# Side-chain swaps in a minibinder against an MmcQ/YjbR family protein

The target is a DNA-binding protein of the MmcQ/YjbR family from the Terrabacteria group. Its binding site combines aromatic side chains on loops with several lysines and arginines.

Target sequence: MAHPRMYDEDDPLLARVREVCLALPESAEVESWGRPTFRAGKKIFAVYGASGEDSHALIVKPDPAERDALVDDPRFFSPPYFGPSGWLALDLDAAAPDWDEVTELATDSYRQVALVRMLKALDA

Starting design, a 92-residue minibinder: GLPEKVKVYVLHVVDEDGVETVVLLIYTYDKEGDAYEFFNLTIKVEDFTDKLLENTAKSFAEGKPKEIIKIGKIITYEEIEKLVDEGEKLVQ

Backbone model:
């Protein structure tokens, strides 16, 4: 039973998220629950879309040292399902995205799940 | 709505580096897909508590999950994929 697609394939924000996430070593996009998920091997480090059709949000697990500040930032919200375990969603429509910030958020999330060989490749 | 039939499998999973994590494998109704689906969530062992399990299971079920199943052996991520495939047949 295939989940209906919850995103627009031509979404320009998704295109930029793909550029950021797929630049990371051994990363892959796997559609789960009708949404693009980005994985370091088998482990998810980012999800595009948080709720409903055509959601423009990026779900990441923030660096623990940064999490309290991000929780107070109105661009971030607690995503469904991932929220209880400490993940946050960045609303990409709230303001024009800072793609250096998005890259940092995705990379920080990736570092929390990546294998040692992937981290070595990232830092090489 | 649809009957709330939620099963939560609590798995201890080791990766290629030998790092153990807890994976919650959750079979529940997904309103967006209008179907029952398996969700998986990976949680660091140091972050996993009975309270986190309860809160996570509640986010997937209105009220109480039907069944929580703890698997006592350590498995691999490839074995999770087999459990999802077999679990769909078992819960259908």

Every structure and every change in binding described here is computed, and none is measured. Each variant is made from the best design so far and compared with it.

1. What do D15M, E37T and L52I do together? Predicted binding is much weaker. Beforehand, D15 in strand 1 forms a salt bridge with target K43, E37 in strand 3 lies against target H3, and L52 in helix 1 meets target P84. The swaps remove two negative charges and reshape a helix side chain, but the variant has no reliable placement to show which matters.

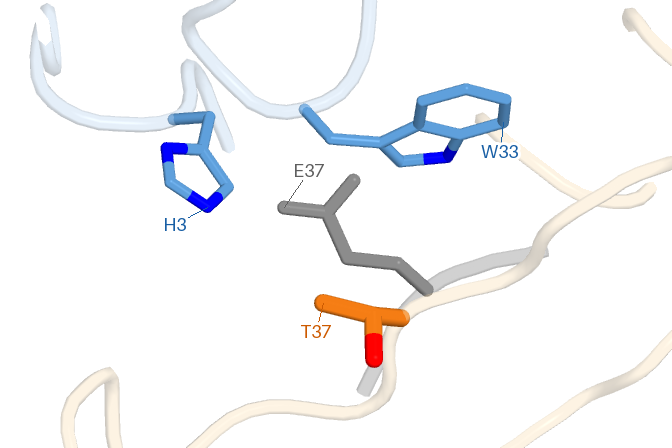
E37T overlaid on the earlier pose near target H3 and W33, with the old side chain gray, the new one orange and target residues blue. The close-ups each come from a single predicted structure, whose polar contacts are dashed; a bond that most other predictions lack is treated as absent in the text.

2. How does the binder fare with F39M in strand 3, plus S59A and F60V in helix 1? The set is predicted to weaken binding greatly. F39 originally rests on target W33 and F60 on target Y81, while S59 grazes target Y81 and P84. Losing both ring-to-ring contacts is a plausible cause, though neither is tested alone.

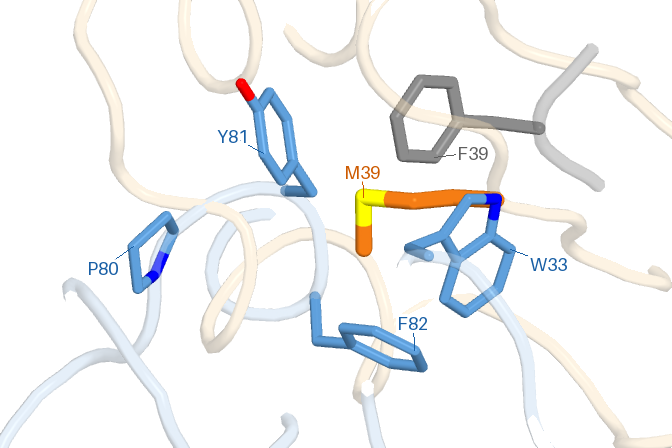
F39M overlaid near target W33, P80, Y81 and F82.

3. What follows from D15P, L41I and L52K? Predicted binding is far weaker. Proline removes the charge paired with target K43 and generally suits strands poorly. Isoleucine changes the shape facing target F82, and lysine puts a charge where leucine met the nonpolar target P84. Any of these could contribute.

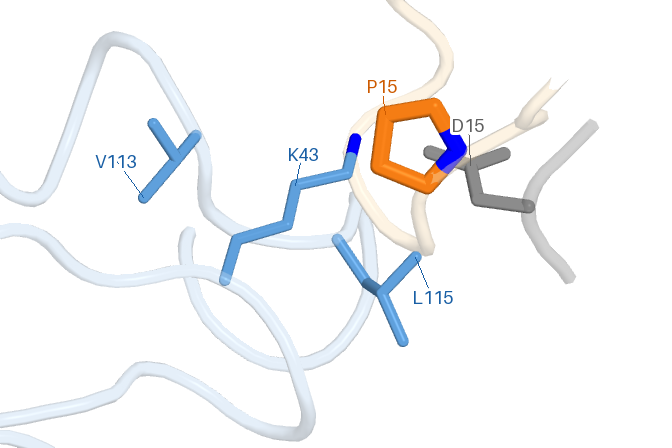
D15P overlaid near target K43, V113 and L115.

4. What does N40Y do on its own in strand 3? It is predicted to weaken binding sharply. N40 only brushes target W33, so its contacts do not explain the result. The tyrosine ring may be too bulky for this position.

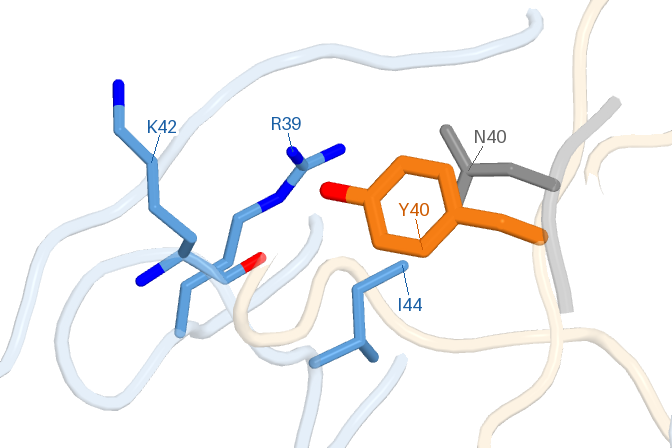
N40Y overlaid near target R39, K42 and I44.

5. What happens when the loop swaps E16N and E32G join E37N? Binding is predicted to be much weaker. E16 starts out paired with target R117, E32 with target R35, and E37 against target H3. Neutral replacements cannot form salt bridges, so lost attraction to the arginines is one reasonable reading.

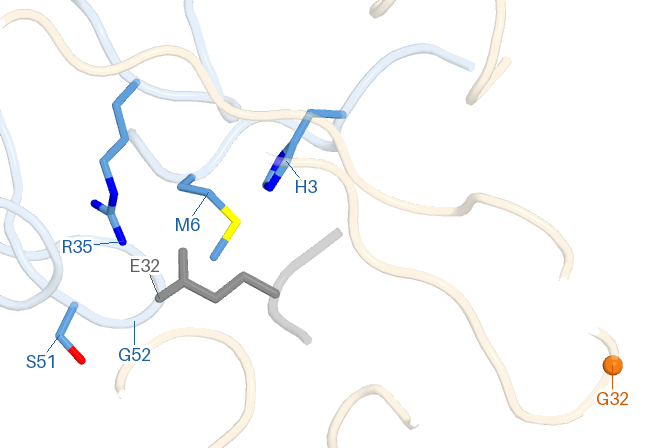
E32G overlaid near target H3, M6, R35 and G52.

6. How does N40L compare with the best design so far? Its predicted binding is far weaker, with no dependable bound arrangement. Leucine is close to asparagine in size, so bulk alone is unlikely to explain both this swap and N40Y. Both remove a small polar amide, which may matter more than its faint contact suggests.

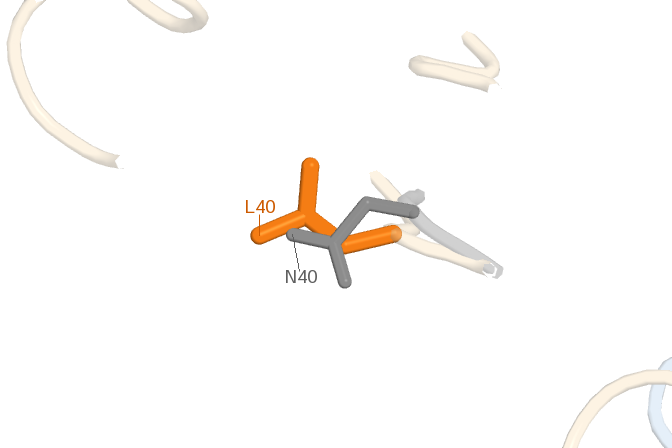
N40L overlaid on the earlier pose, with no target residue close enough to draw.

7. What is the effect of E37S alone? Predicted binding becomes much weaker. Serine has neither the reach nor the charge of the glutamate that lies against target H3, and either could matter. Losing E37 may therefore also contribute in variants 1 and 5.

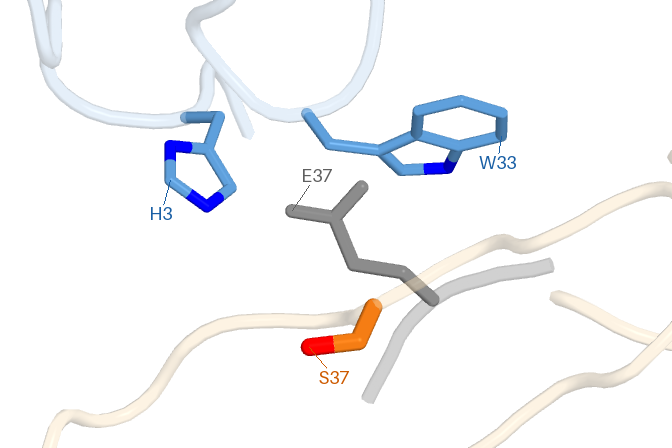
E37S overlaid near target H3 and W33.

8. What comes of combining D30L, F39I and N40L? The trio is predicted to weaken binding heavily. It removes the loop carboxylate that hydrogen-bonds to target H3 and the ring that meets target W33. Since N40L is already costly alone, the other two swaps cannot be judged here.

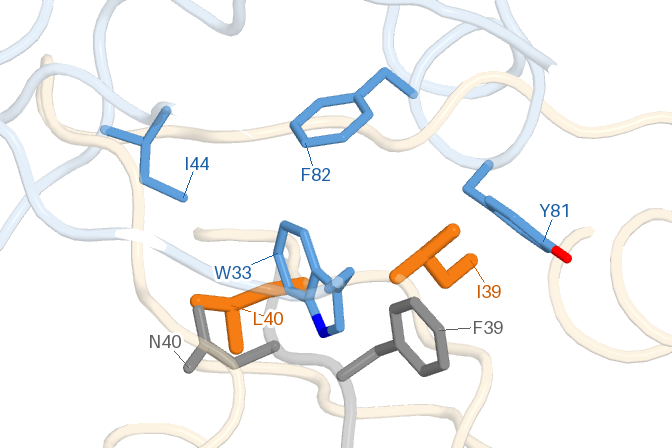
F39I and N40L overlaid near target W33, I44, Y81 and F82.

9. How does S59L in helix 1 affect the design? Predicted binding is far weaker. Serine makes only glancing contact with target Y81 and P84, and the variant cannot be placed with confidence. Leucine may crowd that target loop, since a light contact need not mean spare room.

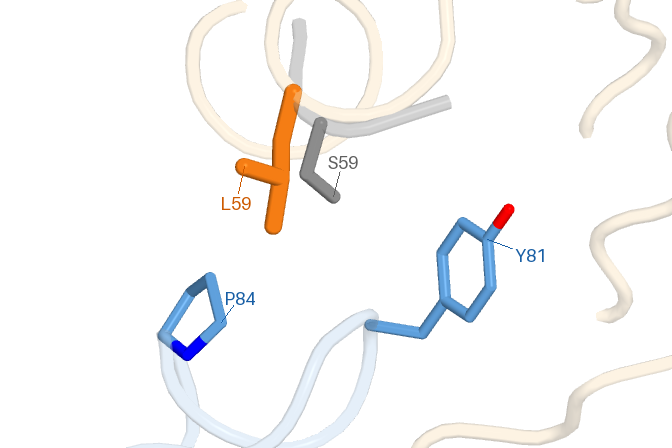
S59L overlaid near target Y81 and P84.

10. What do G33T, L41W and F60L bring? They are predicted to weaken binding greatly. The flexible loop glycine originally skims target H3 and P4, L41 sits against target F82, and F60 against target Y81. A stiffer loop, an oversized tryptophan and a missing phenyl ring are all possible causes.

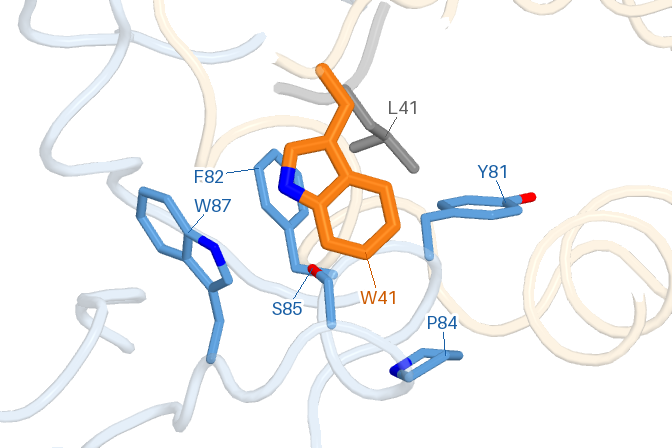
L41W overlaid near target Y81, F82, P84 and W87.

11. What if E32N accompanies F39M and S59A? Predicted binding is again much weaker. Asparagine cannot keep the salt bridge to target R35, and methionine offers target W33 no flat ring. F39M and S59A also appear in variant 2, which casts suspicion on them without isolating either.

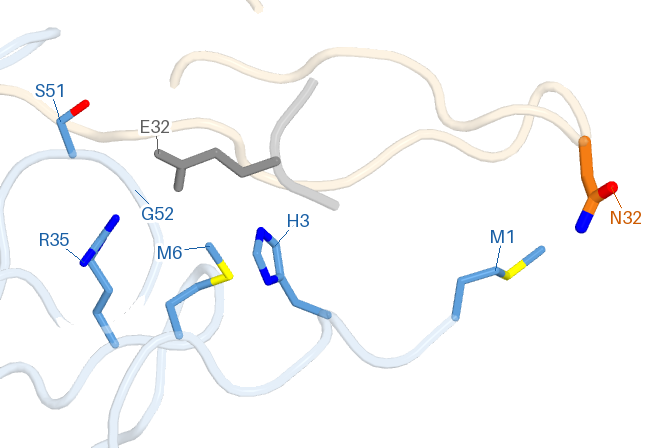
E32N overlaid near target M1, H3, M6 and R35.

12. And what if E32N comes with K64L in a loop and K66Y in strand 4? This too is predicted to weaken binding sharply. Neither lysine touches the target consistently, whereas E32 engages target M6, R35 and the G52 backbone. That points toward E32N, although the other swaps could disturb the binder's own fold. The starting design remains the best design so far.

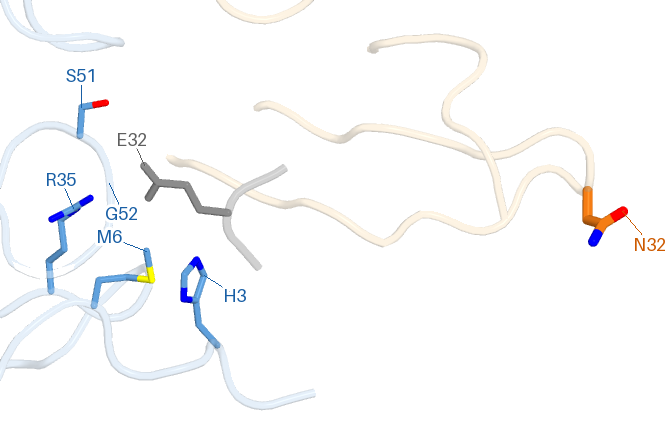
E32N overlaid near target M6, R35, S51 and G52.

13. What results from V23E in strand 2, Y36V in strand 3 and I80Y in helix 2? Predicted binding is much stronger, and all three swaps are carried forward. None of the old residues has a lasting target contact. Now E23 forms a salt bridge with target K43, Y80 lies against the same lysine, and V36 lightly touches target A2 and H3. The binder shifts, so that T21 hydrogen-bonds to target K43, E37 reaches target W33 and F39 meets target S32. Meanwhile D15 gives up its salt bridge, and E16 and D17 leave target L115. Surrounding the lysine with a carboxylate for its charge and a ring for its hydrocarbon stem plausibly explains the gain, but no single swap can claim it.

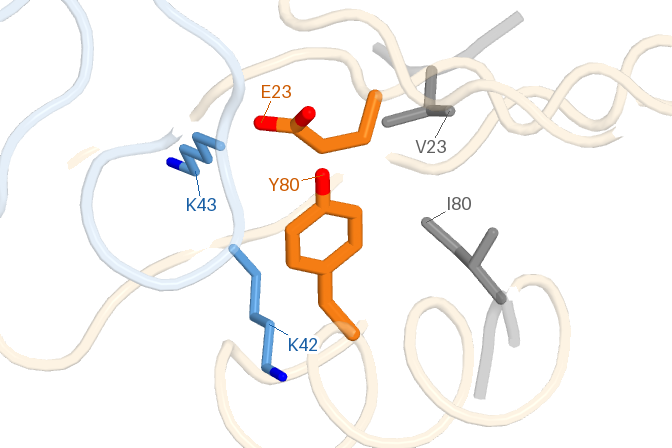
V23E and I80Y with target K42 and K43.

14. What does T21S change in strand 2? Predicted binding is about the same, and T21 stays. Serine keeps the hydrogen bond to target K43, suggesting that the hydroxyl matters more than threonine's methyl group. Elsewhere, V36 gains contact with target M1 and F39 loses it with target V47.

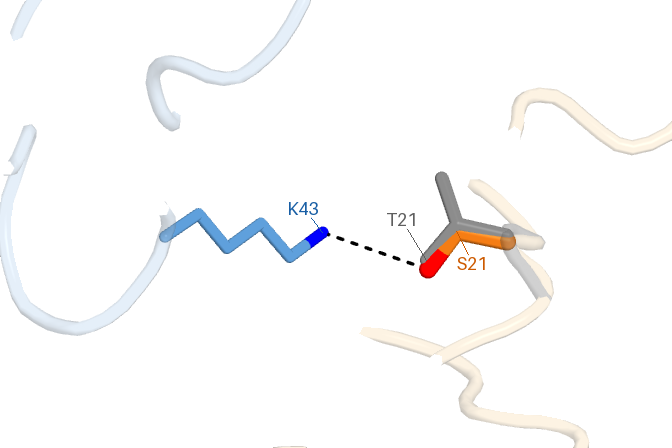
T21S with target K43.

15. How do E37Y, E62L and E88Q play out? They are predicted to weaken binding greatly and are not kept. In the best design so far, E37 hydrogen-bonds to the target backbone at H3 and W33, loop residue E62 hydrogen-bonds to target Y81, and E88 in helix 2 pairs with target R39. The variant has no trustworthy placement. Losing these polar links is a likely cause, in keeping with E37S, though their shares are unknown.

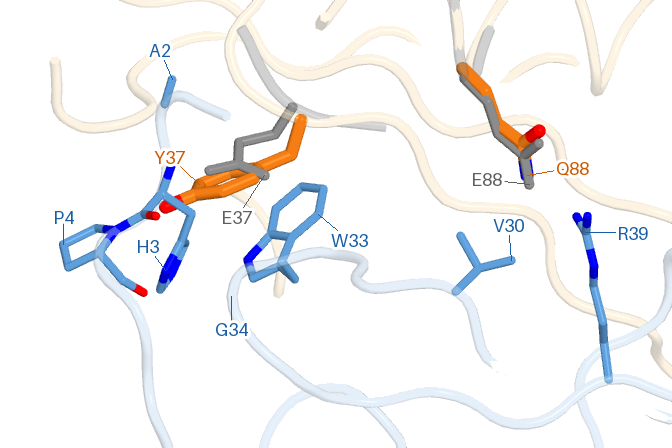
E37Y and E88Q overlaid near target H3, W33 and R39.

16. What about E23Y alone? Predicted binding is far weaker, so E23 stays. Tyrosine still touches and hydrogen-bonds to target K43, but the salt bridge is gone, as is the hydrogen bond from T21. F39 also leaves target S32 and I44, while L41 gains target F82. A neutral ring appears to be a poor substitute for a negative charge here.

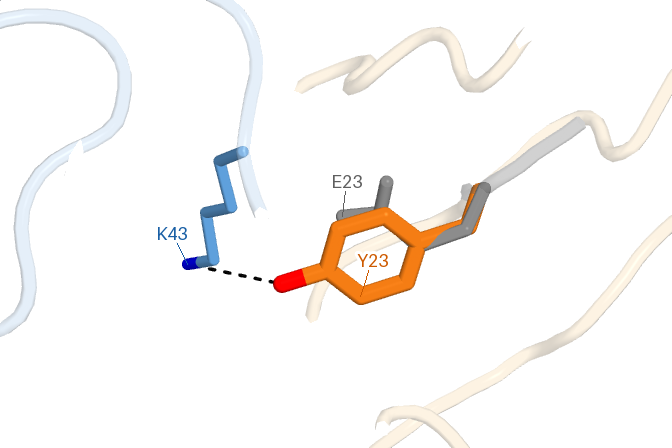
E23Y with target K43.

17. Where does T28R in strand 2 lead? It is predicted to strengthen binding and is kept. Threonine rests against target W33, whereas the longer arginine reaches target Y81, lying against it and forming a hydrogen bond. This new link probably outweighs the loss of D17's hydrogen bond to the target V116 backbone. L41 gains target F82 and F39 leaves target S32 and I44, but those changes also accompany E23Y, so they are unlikely to decide the outcome.

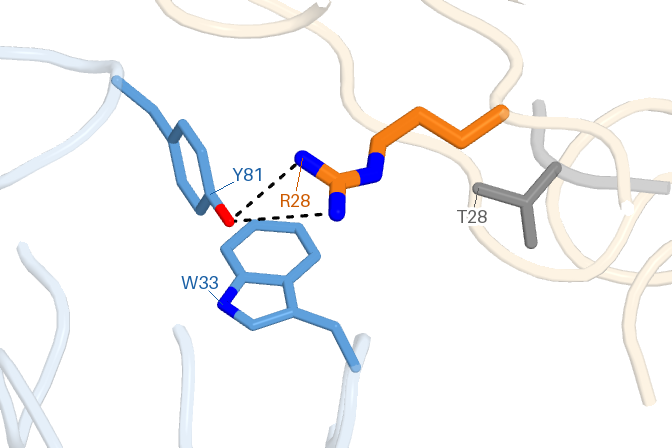
T28R with target W33 and Y81.

The best design overall is variant 17, carrying V23E, T28R, Y36V and I80Y. Its predicted binding is much stronger than the starting design's, and its interface is modelled with confidence.

Final sequence: GLPEKVKVYVLHVVDEDGVETVELLIYRYDKEGDAVEFFNLTIKVEDFTDKLLENTAKSFAEGKPKEIIKIGKIITYEEYEKLVDEGEKLVQ

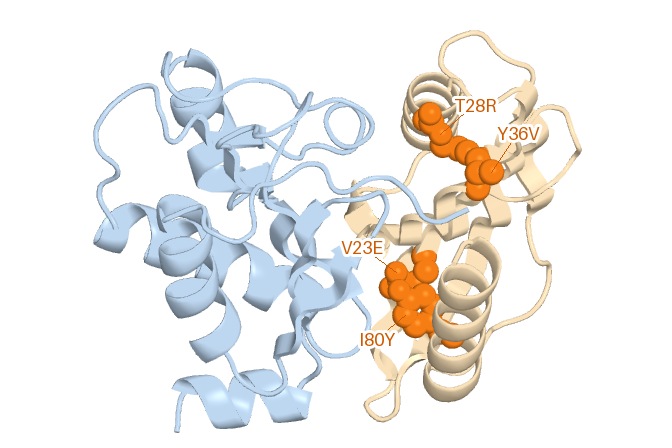
The whole final complex, with the target pale blue, the binder pale orange and side chains that differ from the start as orange spheres.

The predictions favor a binder that surrounds target K43 with an acid at position 23, a small hydroxyl side chain at 21 and a tyrosine at 80, the last never tested alone. They also favor arginine at 28, which joins binder S59, F60 and E62 around target Y81. Binder E37 suits target H3 and W33, and N40 supplies an amide that, in the final model, hydrogen-bonds to target R39 and the K42 backbone.

With less direct support, they favor hydrophobic F39 and L41 against the patch of target W33, Y81, F82 and W87, and acids at 16, 85 and 88 opposite target R117, K42 and R39, respectively. The clearest things to avoid are trading the charge at 23 for a neutral ring, shortening E37 to serine, and putting larger, greasier side chains at 40 or 59.